# Shaping a nanobody against a CCHC-type domain-containing protein

The surface covered by the starting nanobody consisted of a target helix, the loop leaving it and the strand that follows, with a second helix to one side. It mixed charged side chains with exposed backbone and a few hydrophobic residues. The target was a CCHC-type domain-containing protein from Paralvinella palmiformis, and the binder was a 126-residue VHH. All structures were predicted, and every effect on binding was computed from them rather than measured.

Target sequence: MRTALSSNVQGVSNRMTRTPSSAVRTDPDRIRKTKDIRSRTLMLKLDPAGKPYSRLDVVLALANTALFKENFENLECLGPLSRNAEWYVTLKDDESKLKLINEVIKVNGKLGHFLPAGVSEYRARIHWLPRWIDNNSLWETLQSYKEIEVKQITSDKSTINFNPSINLKHTYIGPRSVIITTDKIENIPHIIKIKDPIFGEEREALVTVPHTPPLCLRCKGTGHVRAECGTPYCTACRQYSHRM

Starting nanobody: QVQLVESGGGLVQAGGSLRLSCAASGRTFRDFSFGWFRQAPGKEREIVGAIGRLGANIYYADSVRGRVTISRDYAQNTVYLQMNSLKPEDTAVYYCAATERGLYPQGAGESFFDYWGQGTQVTVSS

The two are predicted to dock like this:
């Protein structure tokens, strides 16, 4: 697997002098330059199944876009992140960035797409939702979280196909799968409150993101081991009022 | 509670390009989704495109897809509409609109937006 890290970006020696207190001053021109470069930068999200991606693999795929089909004059920087499936693409101006951001490219037979720098997609599941809570109600509830955008909500179906008589592939199972875009995973709430559109009751729904520390429902901290029951309760908090 | 001021309109030849700007003030820029609308004489106002609070959800109307690009600059609190390959049919007053709601991926109509600018005229001559 190709390393995503560049040996040229291991740190800045000698450019920082240890300064005590709040006397460390940030150069306004340096701040402006950094914001400008970041504003012109996209993150290319590639499918991990197509790894390893070489720089040439990515360049050849970029050459198929309208922006780069004739030349690469507008490309300022192209480099991998620590995970080879994520690459920063810095364009020389905002217009070039805007021409690229909506492209879908193919690299090693897999699709890739672009996001503004610092913004990532997360696949979340929302649990404890009865069938009659529709996905539009969920969209409206999620609007109150200003630091996220929701790209997709789908209703999960069973994968049970034991034999022809016990086949539940068309049966909804309750959770909704949600694609959420945000710049920090902490912006994704662990618990949301949804008003029942028919009965007016407010109810809580658990939001989980795979490979992240779960919420402990008793102490409201994160990092406790999730329960393995058929309901999404936190067994580490031992809430005896909930069904396992 | 947010004020929107469009600029950059004017007269341009068919096939030309024009960049409109929408400066936002009064409330936190990052909390808003923005839309560009246009109204030709005698016609209903129609969406041109929209951009979400995070810049990740972007919508373009079919009539302009491939010819326009919407962007936002969080440092300057400004939304842009770049229009290329302009046609006489693009002649209209262009409006910037804003809402505190997150943009739906399939777009939005006029009622989705709460705040409106006064518009800027774009005229495309043959």
């Amino acid at each position: 697997m190709r390393t995503a890290l560049s040996s040229n970006v291991q740190g800045v020696s000698n450019r920082m002098t240890r300064t005590p207190s709040s006397a460390v001053r940030t150069d306004p021109d340096r701040i402006r330059k950094t914001k400008d470069i970041r504003s012109r930068t996209l993150m290319l999200k590639l499918d991990p199944a197509g790894k390893p991606y070489s720089r040439l693999d990515v360049v050849l795929a970029l050459a198929n876009t309208a922006l780069f089909k004739e030349n690469f004059e507008n490309l300022e920087c192209l480099g991998p992140l620590s995970r080879n499936a994520e690459w920063y693409v810095t364009l020389k101006d905002d217009e070039s960035k805007l021409k690229l951001i909506n492209e879908v490219i193919k690299v090693n037979g897999k699709l890739g797409h672009f996001l503004p720098a610092g913004v990532s997609e997360y696949r979340a599941r929302i649990h404890w939702l009865p069938r009659w809570i529709d996905n539009n109600s969920l969209w409206e509830t999620l609007q109150s979280y200003k630091e996220i955008e929701v790209k997709q909500i789908t209703s999960d179906k069973s994968t049970i196909n034991f034999n022809p008589s016990i086949n539940l592939k068309h049966t909804y199972i309750g959770p909704r799968s949600v694609i959420i875009t945000t710049d920090k995973i902490e912006n994704i709430p662990h618990i949301i409150k949804i008003k029942d559109p028919i009965f007016g009751e407010e109810r809580e729904a658990l939001v989980t993101v795979p490979h992240t520390p779960p919420l402990c429902l008793r102490c409201k901290g994160t990092g406790h081991v999730r329960a393995e029951c058929g309901t999404p309760y936190c067994t580490a908090c031992r809430q005896y009022s909930h069904r396992m | 509670q947010v004020q929107l001021v469009e600029s950059g309109g004017g007269l341009v030849q068919a096939g030309g390009s024009l960049r409109l700007s929408c400066a936002a003030s009064g409330r936190t820029f990052r909390d808003f989704s923005f839309g560009w609308f246009r109204q030709a004489p005698g016609k209903e106002r129609e969406i041109v495109g929209a951009i979400g609070r995070l810049g990740a959800n972007i919508y373009y109307a079919d009539s302009v897809r491939g010819r326009v690009t919407i962007s936002r600059d969080y440092a300057q609190n400004t939304v842009y509409l770049q229009m290329n390959s302009l046609k006489p049919e693009d002649t209209a007053v262009y409006y910037c609109a804003a809402t505190e709601r997150g943009l739906y991926p399939q777009g939005a109509g006029e009622s989705f937006f709460d705040y409106w600018g006064q518009g800027t005229q774009v005229t495309v001559s043959s």

Residues are numbered sequentially along each chain, without an antibody numbering scheme, and all replacements were in the binder. In the starting model, CDR2 lay along target residues E147 to K151, while CDR3 met target W139, E140 and Q143 on the helix. Binder R30 in CDR1 formed a salt bridge with target E147, and the framework rested against target L98.

## 1. I58->V, R101->F and Y104->T

The first step combined I58->V in CDR2 with R101->F and Y104->T in CDR3, and it ranked worse than the starting design. Binder I58 had only grazed target I101 and N102. The CDR3 residues had done more: R101 formed a salt bridge with target E140, while Y104 hydrogen-bonded to that glutamate and lay against target W139.

The variant could not be placed with confidence. Phenylalanine has no charge and threonine has little reach, so losing both partners of E140 was a plausible cause, although the replacements were not tested separately.

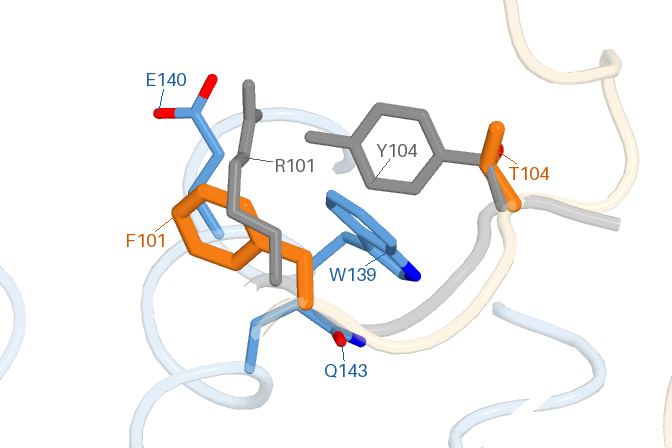
R101->F and Y104->T near target W139, E140 and Q143, with old side chains in gray, new ones in orange and target residues in blue. Here and below, any dashes link polar atoms that lie close in one sampled model; the text counts only contacts that most of the models share.

## 2. L54->Y and G55->F

With L54->Y and G55->F in CDR2, computed binding went up sharply, and the variant became the best design so far. Binder L54 had rested on target E147, I148 and E149. The tyrosine shifted toward target K146 and hydrogen-bonded to the backbone of E147. Binder G55, lacking a side chain, had hardly met the target, whereas the phenylalanine lay against target V119, E147 to E149 and T181 to D183.

The pose moved, bringing binder R101 onto target W139 and loosening some CDR2 contacts with target E149. The rings probably helped by covering unused surface, including the nonpolar stems of charged side chains, but this step could not divide the credit between them.

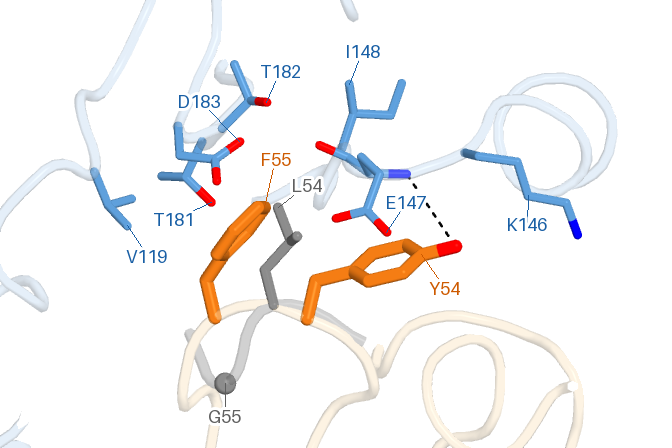
L54->Y and G55->F with target V119, K146 to I148 and T181 to D183.

## 3. A56->I, I58->V and L103->P

A design carrying A56->I and I58->V in CDR2 and L103->P in CDR3 scored far below the best design so far. Binder A56 had skimmed target I101, N102 and P116, I58 had rested on target N102, and the backbone of L103 had hydrogen-bonded to target E149.

No reliable pose emerged. Proline restricts the backbone and cannot donate a hydrogen bond, so it may have distorted CDR3, though the CDR2 replacements could also have contributed.

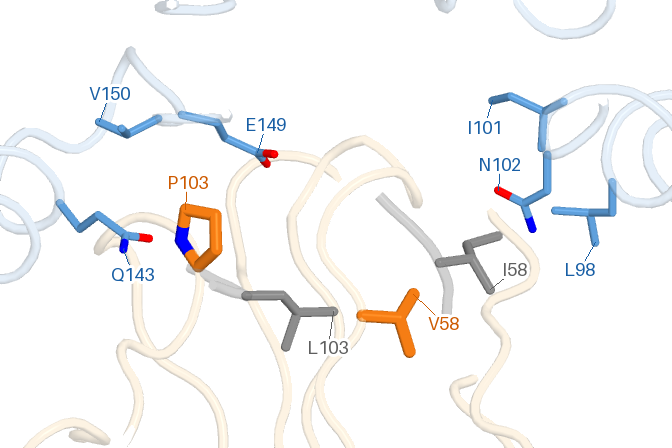
L103->P and I58->V with target L98, I101, N102, Q143, E149 and V150.

## 4. A56->Y and N57->L

The CDR2 pair A56->Y and N57->L was predicted to impair binding. Where the alanine had made only glancing contact, the tyrosine settled onto the hydrophobic target residues L98, I101 and P116. The leucine pressed against target E149, which binder N57 had merely brushed. Elsewhere, binder E100 lost its salt bridge with target K146.

The added packing therefore brought no net benefit. Placing a hydrophobic side chain against a glutamate was one possible cost, but either replacement might have been responsible.

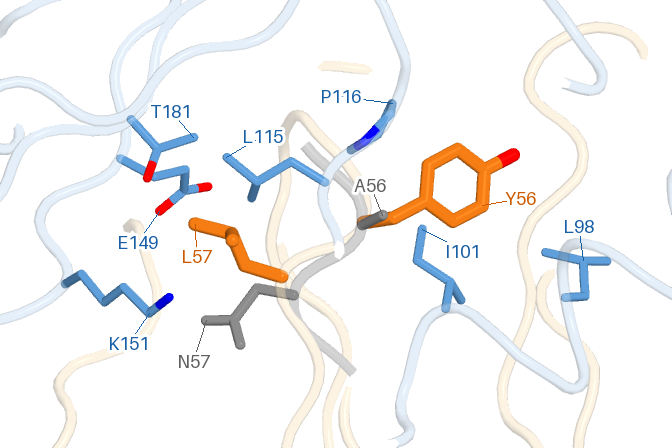
A56->Y and N57->L with target L98, I101, P116, E149 and K151.

## 5. G52->S and Q106->E

Predicted binding was reduced by G52->S in CDR2 together with Q106->E in CDR3. Binder G52 had made no consistent contact, and the serine just reached target E149. Binder Q106 had lightly touched target N136, while the glutamate found no lasting partner.

Binder E100 also lost its salt bridge with target K146, and R101 came away from target W139. These losses suggested a disturbed CDR3, with neither new side chain offering much in return.

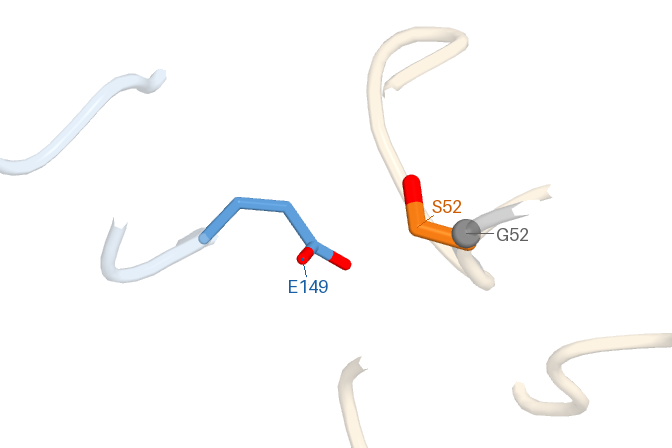
G52->S beside target E149.

## 6. N57->L

On its own, N57->L in CDR2 ranked worse than the best design so far. The leucine again made fuller contact with target E149 than the asparagine had, while binder R101 lost its packing against target W139.

A leucine cannot hydrogen-bond to a carboxylate and may shield it from water, so this site appeared better suited to a polar residue. The result also made N57->L a likely contributor to the decline in step 4.

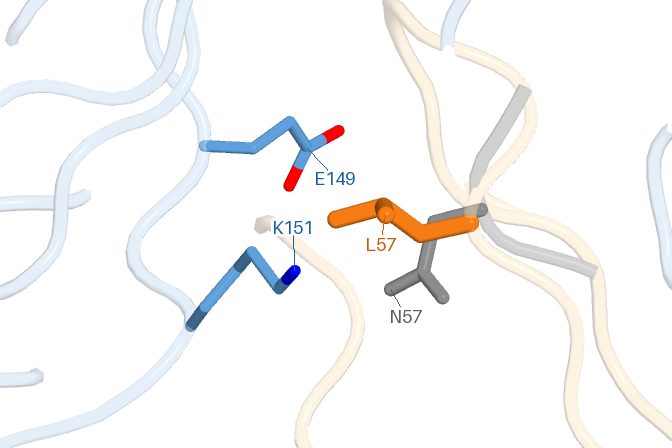
N57->L next to target E149 and K151.

## 7. F55->A, N57->W and R101->Y

Computed binding fell steeply when F55->A and N57->W in CDR2 were joined by R101->Y in CDR3. Binder F55 had covered the patch around target V119 and T181, and N57 had sat at the edge of target E149. Binder R101 had lain along target W139 and Q143 while pairing with E140.

The prediction gave no trustworthy complex. The variant had lost a large ring and a positive charge and gained bulk beside a glutamate, any of which could have mattered.

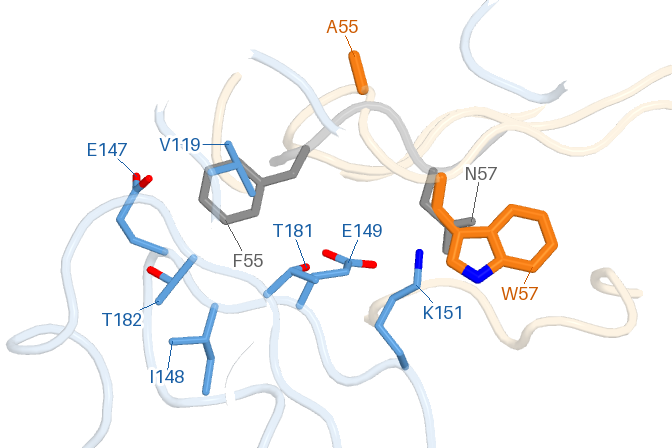
F55->A and N57->W, with the variant laid onto the earlier design's pose, near target V119, E147 to E149, K151, T181 and T182.

## 8. A56->Y, Y104->N and F112->Q

The combination of A56->Y in CDR2 with Y104->N and F112->Q in CDR3 ranked better, and all three were carried forward. As in step 4, binder Y56 covered target L98, I101 and P116, which the alanine had left largely bare. Binder N104 kept the former tyrosine's contact with target W139 and added a hydrogen bond to target N136. Binder F112 had also touched W139, but the glutamine made no stable contact.

The backbone of binder R53 regained a hydrogen bond to target E149, while the salt bridge from binder E100 to target K146 disappeared. The new hydrophobic packing and the bond to N136 were both plausible sources of the gain, though neither was isolated here.

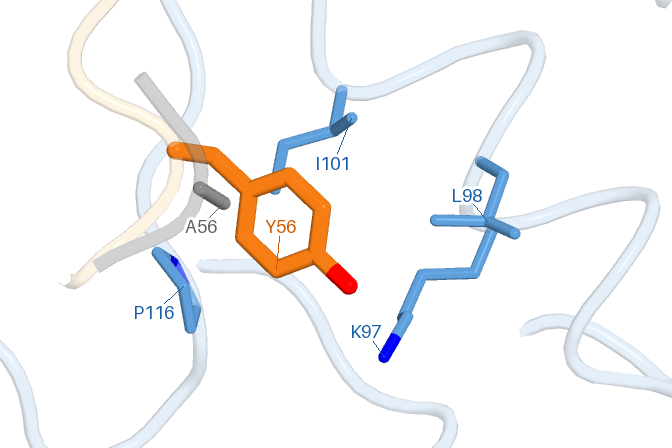
A56->Y with target K97, L98, I101 and P116.

## 9. G52->K

Introducing G52->K in CDR2 was predicted to impair binding severely. The glycine had scarcely touched target E149, and the lysine lay against it without forming a salt bridge. Binder R53 paired with that glutamate instead, while binder Y54 left target I148 and N57 left E149.

An opposite charge nearby was thus not enough. Together with the serine variant in step 5, this suggested that a side chain at position 52 unsettled the neighboring loop residues.

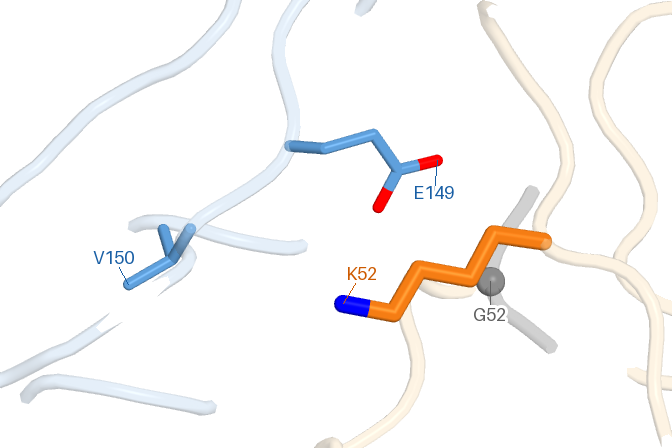
G52->K beside target E149 and V150.

## 10. Y54->N

The CDR2 replacement Y54->N scored below the best design so far. The tyrosine had lain across target K146, E147 and I148, with a backbone hydrogen bond to E149. The asparagine offered only a hydrogen bond to the backbone of target I148.

Binder F55 also lost target V119, and R30 lost its salt bridge with target E147. A broad side chain here seemed to cover the target loop and help position its neighbors in a way that a small polar one could not.

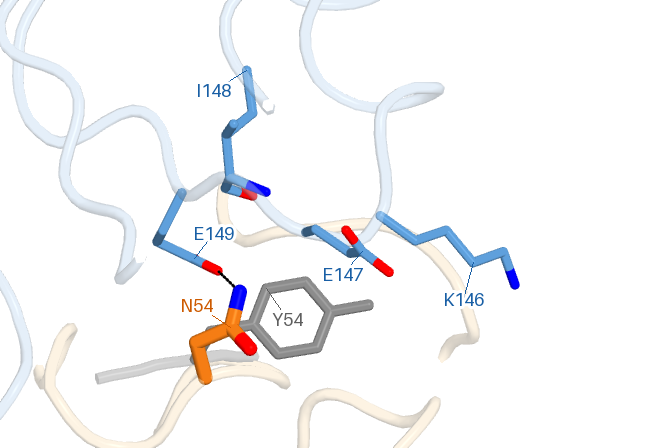
Y54->N along target K146, E147, I148 and E149.

## 11. R53->F and P105->Y

With R53->F in CDR2 and P105->Y in CDR3, the design ranked far worse. Binder R53 had hydrogen-bonded to the backbone of target Q143 and, through its own backbone, to target E149. Binder P105 had nestled between target W139 and the strand from V150 to I153.

The variant had no dependable pose. A phenylalanine side chain cannot supply arginine's hydrogen bonds, and tyrosine may have been too large for the proline's niche, but their effects could not be separated.

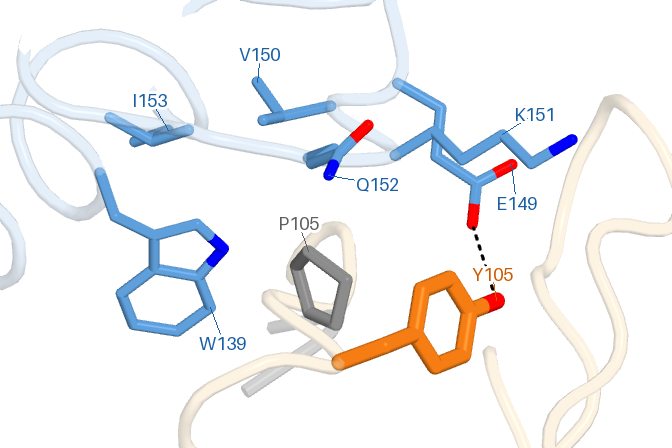
P105->Y with target W139 and E149 to I153.

## 12. I58->T

Predicted binding was improved by I58->T in CDR2, which was kept. Isoleucine and threonine both made only light contact with target N102, and binder T69 in the framework lost its packing on that residue. The contacts did not explain the gain. A smaller, polar side chain may simply have suited this edge of the interface.

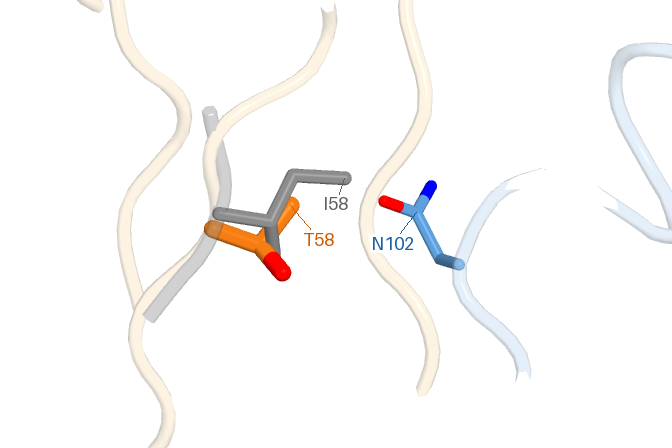
I58->T near target N102.

## 13. F55->I

Computed binding went down markedly with F55->I in CDR2. The phenylalanine had spanned target V119, E147 and T181 to D183. The isoleucine instead touched target I101 and made a backbone hydrogen bond to target E149.

The pose shifted, moving binder Y56 toward target V119 and breaking the salt bridges from binder R30 and D31 to target E147 and K146. Since isoleucine is also hydrophobic, the reach and flat shape of the ring were probably what held the loop in place.

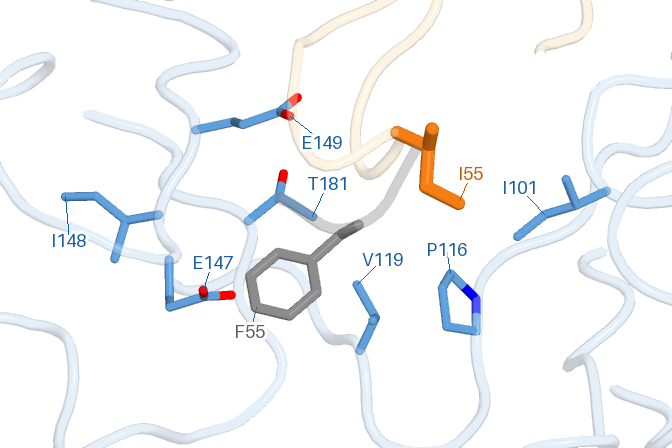
F55->I with target I101, P116, V119, E147 to E149 and T181.

## 14. N104->L

The CDR3 replacement N104->L scored far below the best design so far. Leucine preserved the contact with target W139 but could not make the asparagine's hydrogen bond to target N136. Next door, binder P105 lost contact with target V150 and Q152.

The two side chains are similar in size, so the polar amide appeared to matter, perhaps by anchoring the loop so that the proline could seat against the strand.

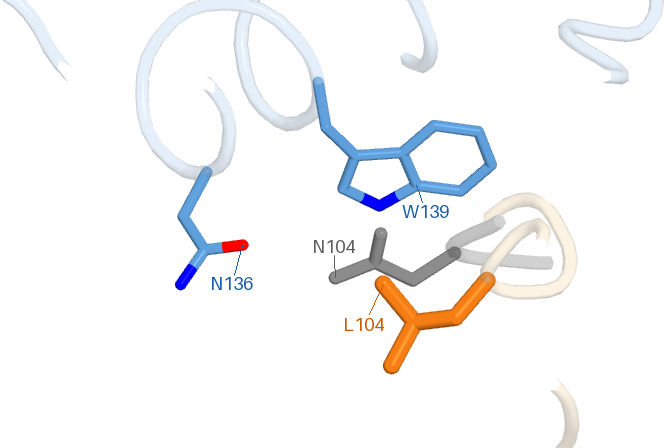
N104->L beside target N136 and W139.

## The best design and what the target favored

The best design overall came from step 12 and carried L54->Y, G55->F, A56->Y, I58->T, Y104->N and F112->Q. It ranked far better than the starting nanobody, and its interface was predicted with confidence.

Final nanobody: QVQLVESGGGLVQAGGSLRLSCAASGRTFRDFSFGWFRQAPGKEREIVGAIGRYFYNTYYADSVRGRVTISRDYAQNTVYLQMNSLKPEDTAVYYCAATERGLNPQGAGESQFDYWGQGTQVTVSS

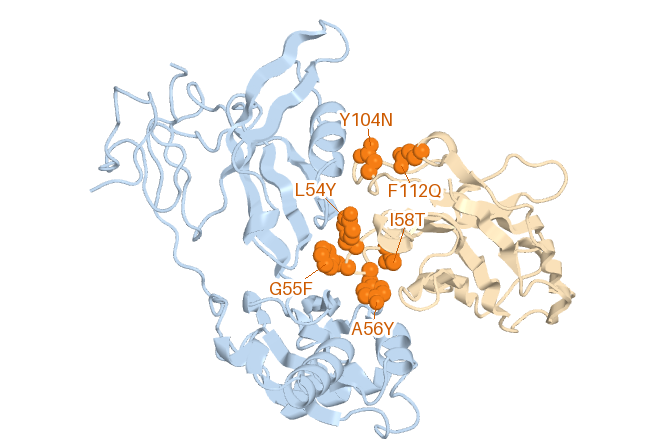
The final complex, with the target in pale blue, the binder in pale orange and side chains that differ from the start as orange spheres.

The predictions favored a run of aromatic residues in CDR2: Y54 across target K146 to I148, F55 on the patch formed by target V119 and T181 to D183, and Y56 over target L98, I101 and P116. Single replacements supported the first two, whereas Y56 was tested only in combination. Around these rings, the preferred binder residues were glycine at 52, asparagine at 57 and threonine at 58.

In CDR3, the predictions favored a small polar residue at 104 that could bond to target N136 while touching W139. Binder P105 against the strand, R101 paired with target E140 and R53 bonded to the backbone of target Q143 also belonged to this interface, although none was replaced alone. The CDR1 salt bridges to target K146 and E147 completed it.

The changes to avoid, on these predictions, were shrinking the rings at 54 or 55, adding a side chain at 52, and putting leucine in place of asparagine at 57 or 104.